Engineer: The target is a LytR/AlgR family response regulator transcription factor from Bacteroidota, possibly a single domain of it.

Target sequence: MKTLIIEDEIRAVNQLQLLLKDCDFTFELLEIIDTVEDAVVWFQQNETPDLVFMDIQLADGLSFEIFQKTTVVAPIIFTTAFDQYAIQAFKVNSVDYLLKPIQKDDLNTALDKFIQSNRSFPLDQVTLPISHFTKLFYLTPIILI

Starting binder: SRRRRELQRKLESKQEEEREMLEAIENGDFSYFVDEEFAEEMGGVSEAAIRAMIEDQVPRKRNQIRELRRKLAQ

Computed backbone of the complex, before any changes:
């Protein structure tokens, strides 16, 4: 599963990666991005990832600004230290919204929601065993604008 | 300029992170990169797993430093 992490705190990045290694999914980390500006450039220059973890507060502004500056079609799980952004995360139709420090059970619930929304892809040949997610591109445009 | 000062502060922060990564790899002390409370809540996290993760991040950090130096040289 090709994964992007957008987070400006190094411990938050590391702890998320360790939680992801403890999950039933295999994650391929594409990049770690720490600003709105760099995220916008990345989405304009790269193929869409399978999943994005996105912190709401970044060094140069709120990550919601990314959607105003470029098209993001990837599924997003937001992370934040603050619960006040839950309504805004809902408005962008995110997969889920996780409060930091991220708990393993909450992450697993968010990943289960991600898998359930992924069932809408047009797959002629596919059972969706967990091992196949890391090799699939998301073609589903149910995406966060 | 404000933008140049912001890039310089970001560069210094990334250089500090790289230094801390390299020191942690050498001395086995990863406390800068993972909270003790987090490690306890996961039921312990192997030093080998943390080391491998930090070792993967060093080249990414070096690329970030290189790009910031390039922007500052313009």

All structures and binding effects here are computed by a model, not measured.

Could F38S give the binder a tighter hold on the target?

Analyst: No, the predicted hold is much looser. F38, in the binder's second helix, rests against the target's Q15, L18 and L19. Serine offers only a hydrogen bond to Q15, and binder D35 loses its bond to that residue's backbone. A small polar group probably cannot replace a ring covering two leucines.

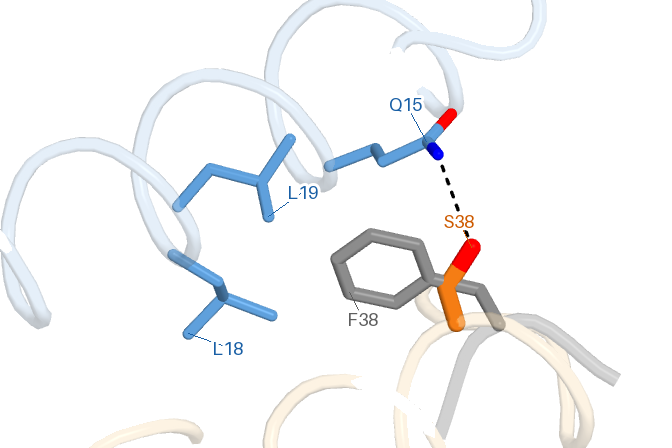
F38S beside target Q15, L18 and L19, with the old side chain in gray, the new one in orange and target residues in blue. Here and below, any dashes link polar atoms that lie close in one sampled model; some don't hold up in repeat predictions, and the text doesn't count them.

Engineer: What's the verdict on D56L?

Analyst: Strongly unfavourable, with much weaker predicted binding. D56, in the binder's third helix, has no lasting contact with the target, yet with leucine there the model cannot place the binder reliably. The contacts don't explain this.

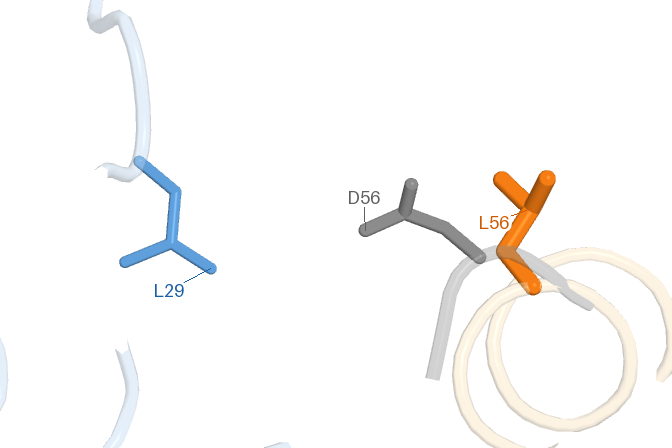
D56L, shown with target L29.

Engineer: Is the R60P variant a poorer binder of the target than the running best?

Analyst: Yes, it is predicted to be poorer. R60, also in the third helix, hydrogen-bonds to the backbone of target L29 and L30, lies against L29 and forms a salt bridge with E31. Proline does none of this and may also distort the helix. Binder Y32 picks up target I10, while binder Q57 loses target I32.

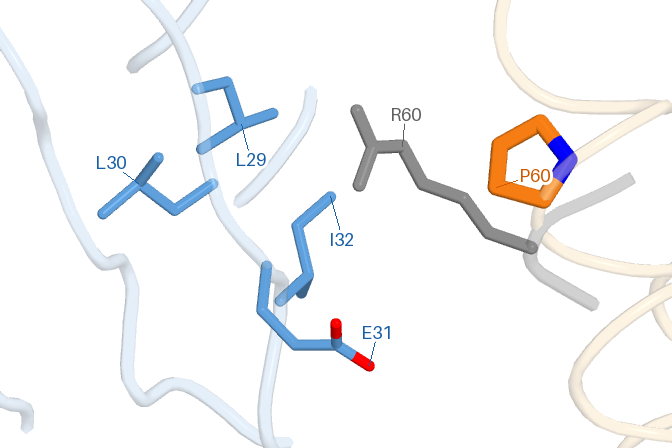
R60P with target L29, L30, E31 and I32.

Engineer: Could R60E tighten the hold?

Analyst: No, the model expects a looser hold. Glutamate makes no consistent contact, plausibly because it cannot donate hydrogen bonds to backbone carbonyls and has the same charge as target E31. Binder R3 also loses its salt bridge to target E37, and binder V34 and M53 part from target L18 and Q17, respectively.

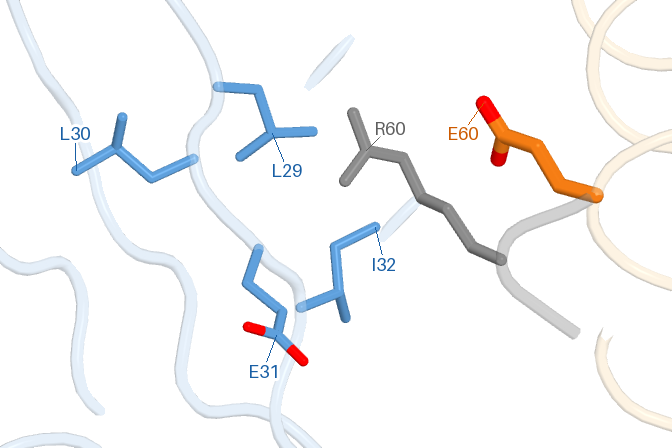
R60E near target L29, L30, E31 and I32.

Engineer: What's the verdict on R60H?

Analyst: Very unfavourable, as computed binding falls sharply. Histidine sits against target L29, E31 and I32 and hydrogen-bonds to E31, while binder Q64 gains a bond to the I32 backbone. However, arginine's backbone bonds and salt bridge are gone, as is the bond from binder D35 to the backbone of target Q15. Simply touching this patch seems insufficient.

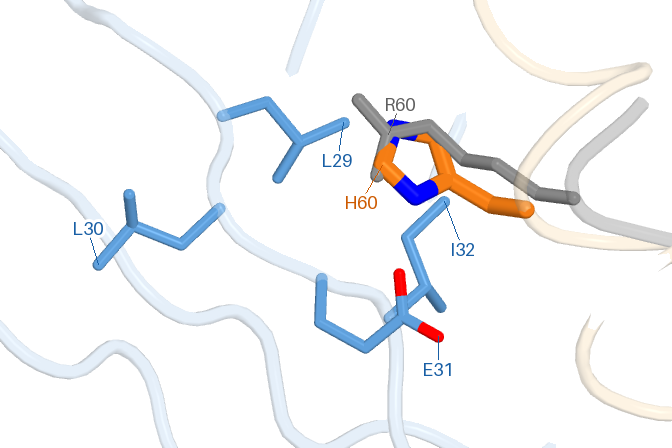
R60H alongside target L29, L30, E31 and I32.

Engineer: Is the Y32K variant a poorer binder than the running best?

Analyst: No, it is predicted to bind better, and it becomes the running best. Position 32 is in the binder's loop after the first helix, and both tyrosine and lysine make a backbone hydrogen bond with target R11. With the contact unchanged, the reason for the gain is unclear.

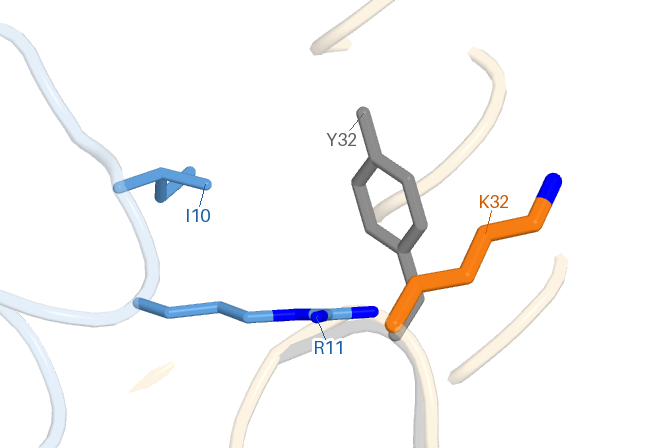
Y32K with target I10 and R11.

Engineer: With K32 in place, could R60Q give a tighter hold?

Analyst: No, a looser one is predicted. Glutamine only grazes target I32, and binder Q57 loses its contact with that residue. Although glutamine can donate hydrogen bonds, it is shorter than arginine and uncharged, which may be why it engages neither the target's L29 and L30 backbone nor E31.

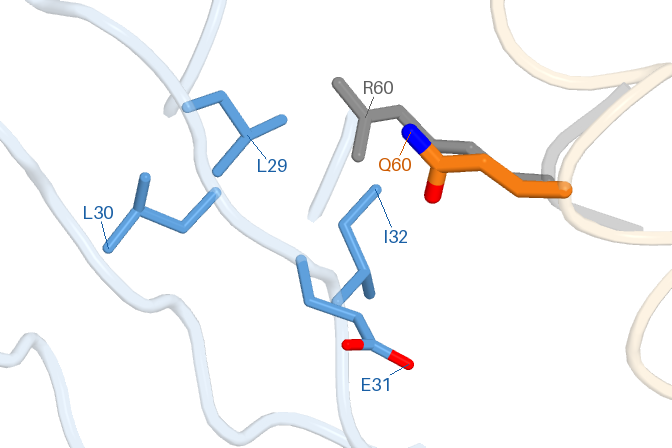
R60Q beside target L29, L30, E31 and I32.

Engineer: What's the verdict on M21L?

Analyst: Strongly unfavourable, with a large drop in modelled binding. M21, in the binder's first helix, just brushes target I10. Leucine loses that touch, and binder Q57 comes away from target I32. These small changes hardly account for the drop, though branched leucine might alter how the binder's own helices fit together.

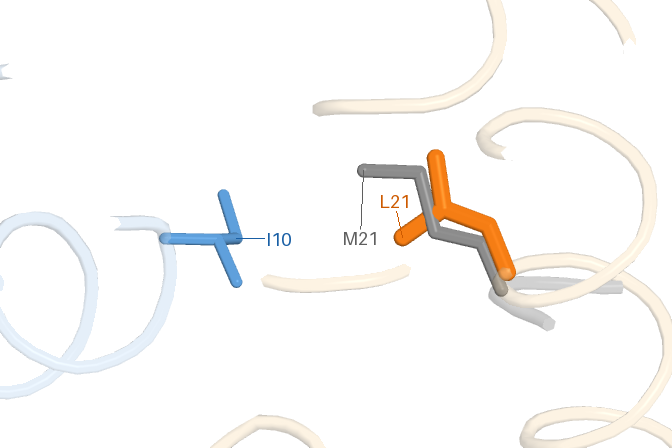
M21L next to target I10.

Engineer: Is the R60V variant a poorer binder than the running best?

Analyst: Yes, far poorer in the prediction. Valine has no stable contact with the target. It is short and nonpolar, so it can supply neither arginine's hydrogen bonds to target L29 and L30 nor the charge that pairs with E31.

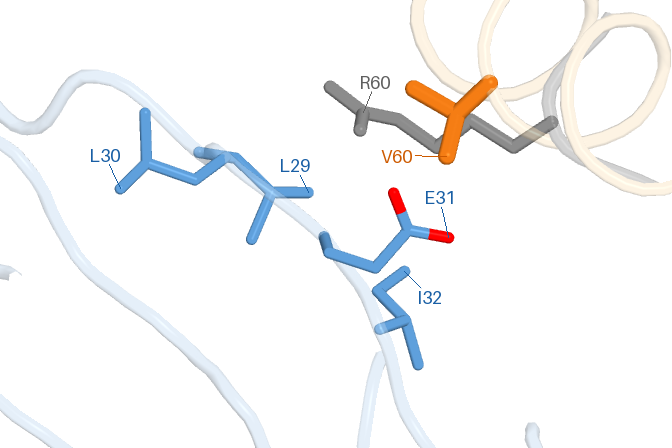
R60V with target L29, L30, E31 and I32.

Engineer: Could R60F give the binder a tighter hold?

Analyst: No, the computed hold is looser. The ring lies against target L29, E31 and I32. Elsewhere, binder M21 settles onto target I10, and binder D56 forms a salt bridge with target K21. These gains apparently don't repay the loss of arginine's backbone bonds and salt bridge, a combination that none of its replacements reproduces.

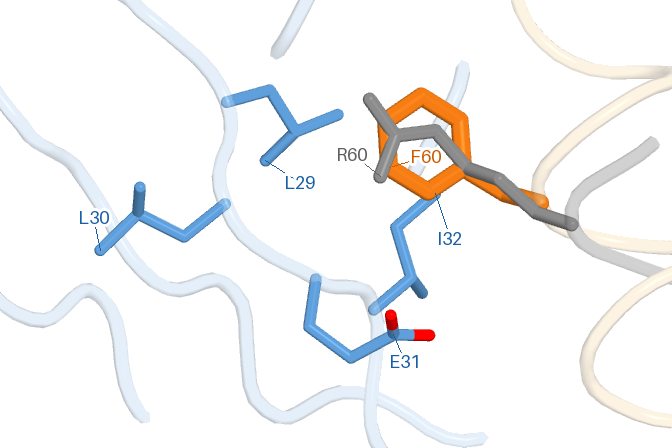
R60F shown with target L29, L30, E31 and I32.

Engineer: What's the verdict on F38H?

Analyst: Very unfavourable, with binding expected to be much weaker. The contacts of phenylalanine with target Q15, L18 and L19 give way to a complex with no dependable arrangement. Histidine keeps a ring, but a smaller, more polar one that likely suits the leucines poorly.

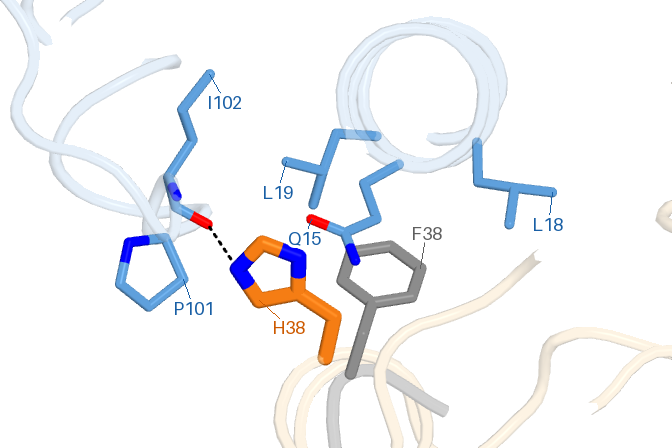
F38H with target Q15, L18, L19, P101 and I102.

Engineer: Is the F38K variant a poorer binder than the running best?

Analyst: Yes, it is predicted to be much poorer, and the binder's placement is again uncertain. Lysine brings a charge to where phenylalanine covers target L18 and L19. Together with serine and histidine, this suggests that the site needs a large nonpolar side chain.

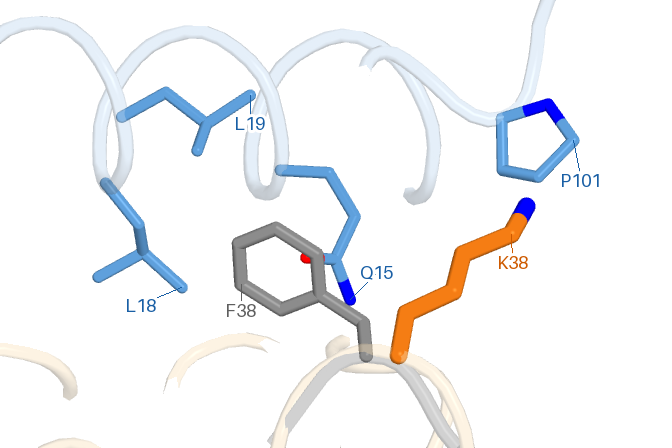
F38K with target Q15, L18, L19 and P101.

Engineer: Could F33L tighten the hold?

Analyst: No, the modelled hold loosens. Like phenylalanine, leucine at this binder loop position contacts target I10 and makes a backbone hydrogen bond with N14. Binder K10 gains a salt bridge to target D34, and binder E17 reaches I10. But binder K32 loses its bond with target R11, and binder Q57 leaves target I32. The larger ring may position the loop better.

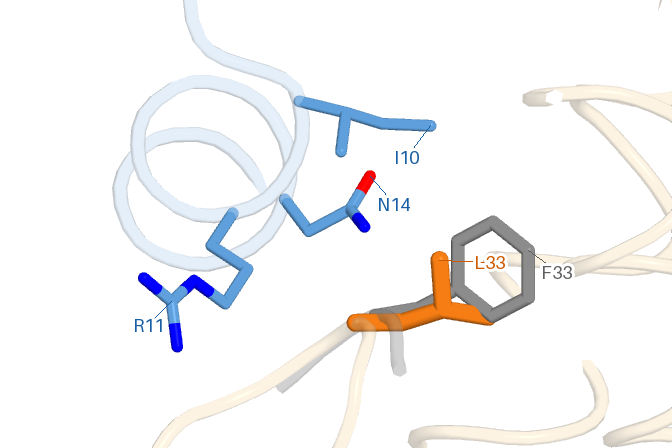
F33L beside target I10, R11 and N14.

Engineer: What's the verdict on V34K?

Analyst: Strongly unfavourable, with far weaker predicted binding. V34, in the same binder loop, rests on target L18, and with lysine the model finds no convincing fit for the complex. A long, charged side chain is probably hard to accommodate beside that leucine.

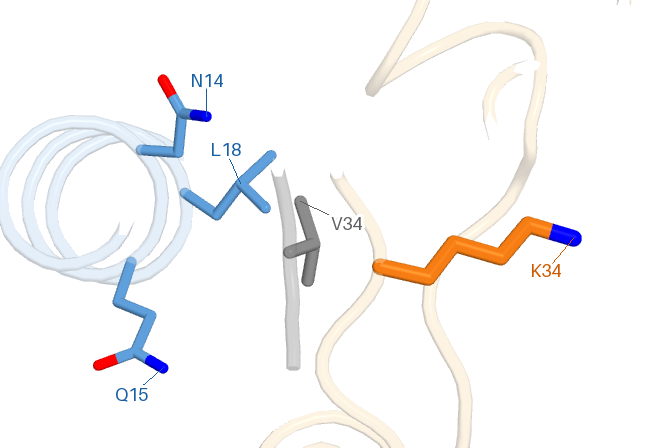
V34K near target N14, Q15 and L18.

Engineer: Is the M53V variant a poorer binder than the running best?

Analyst: No, the model favors it, so it joins Y32K in the running best. From the binder's third helix, valine keeps methionine's contacts with target N14, Q17 and L18 and adds K21. Binder M21 now sits on target I10, binder K10 pairs with target D34, and binder V34 shifts from target L18 to Q15. The compact side chain may let the two proteins settle together more snugly.

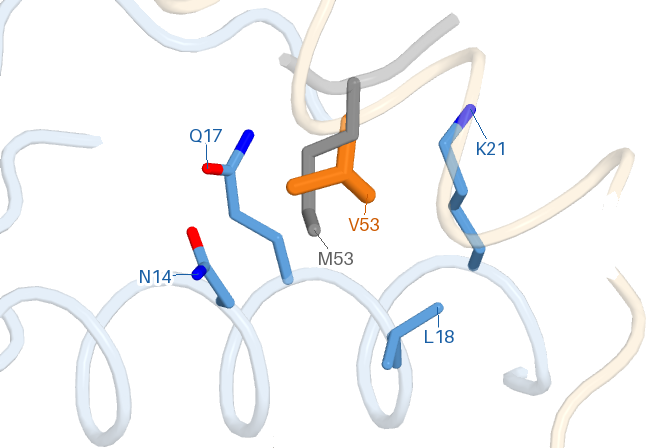
M53V with target N14, Q17, L18 and K21.

Engineer: On that design, could V45R give a tighter hold?

Analyst: No, a looser hold is expected. V45, in the loop between the binder's second and third helices, contacts target L18, whereas arginine only skims target D22. Binder S31 and Q64 gain hydrogen bonds with target R11 and E31, respectively, and binder M42 moves from target L19 to L18. Meanwhile, binder R60 loses its salt bridge with E31, and binder M21 leaves target I10. Giving up a nonpolar contact seems to unsettle the wider interface.

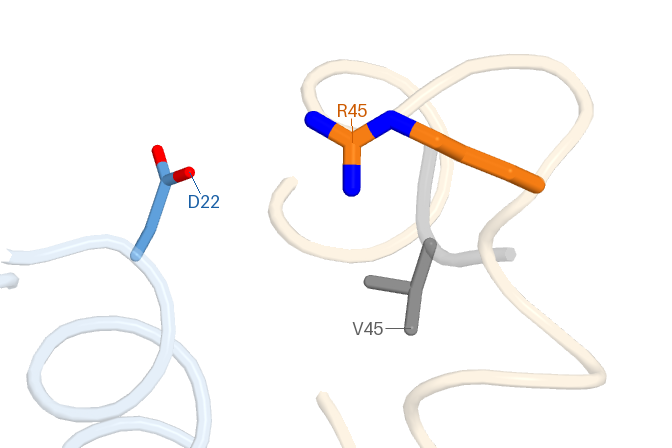
V45R near target D22, with the old binder laid onto the new pose.

Engineer: What's the verdict on K32D?

Analyst: Neutral. Predicted binding is about the same, and the running best keeps lysine. Aspartate makes the same backbone hydrogen bond with target R11 and forms no salt bridge with it. Side-chain charge appears to matter little here, so it is unlikely to explain lysine's advantage over tyrosine.

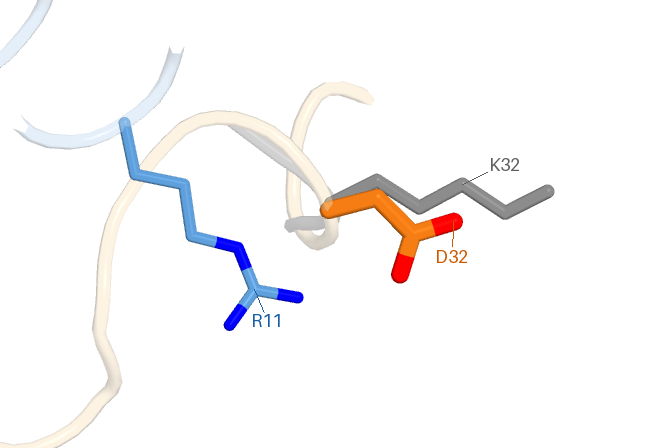
K32D next to target R11.

Engineer: Is the M42G variant a poorer binder than the running best?

Analyst: Yes, poorer by prediction. M42, in the binder's second helix, leans on target L19, and glycine has no side chain to keep that contact. The leucine probably loses some cover, and glycine may also loosen the helix.

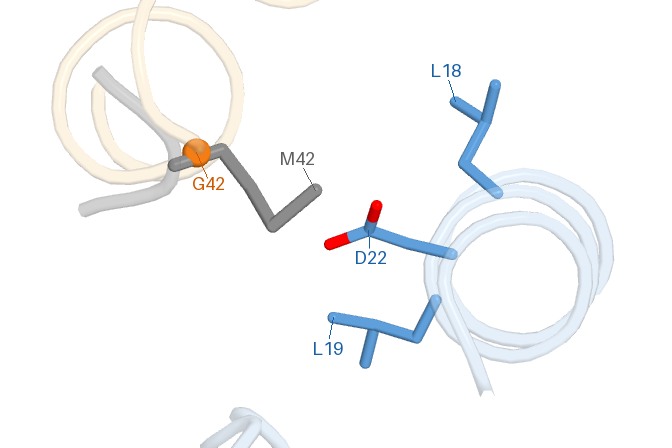
M42G with target L18, L19 and D22.

Engineer: Which design comes out best overall?

Analyst: The one carrying Y32K and M53V. It is predicted to bind far better than the starting design, and the model is confident of its interface.

Final binder: SRRRRELQRKLESKQEEEREMLEAIENGDFSKFVDEEFAEEMGGVSEAAIRAVIEDQVPRKRNQIRELRRKLAQ

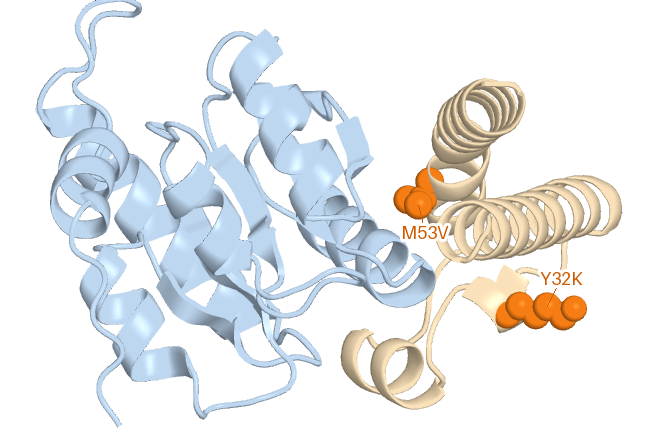
The whole final complex, with the target in pale blue, the binder in pale orange and the side chains changed by Y32K and M53V as orange spheres.

Engineer: What does this target want from a binder?

Analyst: The predictions favor nonpolar cover for the target's helical surface around Q15, L18 and L19. On the binder, that means phenylalanine at 38, methionine at 42 and valine at 34 and 45, with I50 alongside and compact valine preferred to methionine at 53. At target I10, they favor the binder's F33 and M21 over leucine at either position.

Around that core, they favor arginine at binder position 60, which combines hydrogen bonds to the target's L29 and L30 backbone with a salt bridge to E31. Binder position 32 works through its backbone and accepts lysine or aspartate. The modelled interface also has binder D35 engaging target R11 and Q15, binder Q57 bonding to target N14 and Q17, and binder R3, K10, K14 and K71 pairing with the target's acidic D34, E37 and D38, though none of those binder positions is tested by substitution.

The predictions argue against polar or charged replacements at binder position 38, long positive side chains at 34 and 45, glycine at 42 and giving up R60. They also argue against leucine at 56, a reminder that a residue with no steady target contact is not necessarily free to change.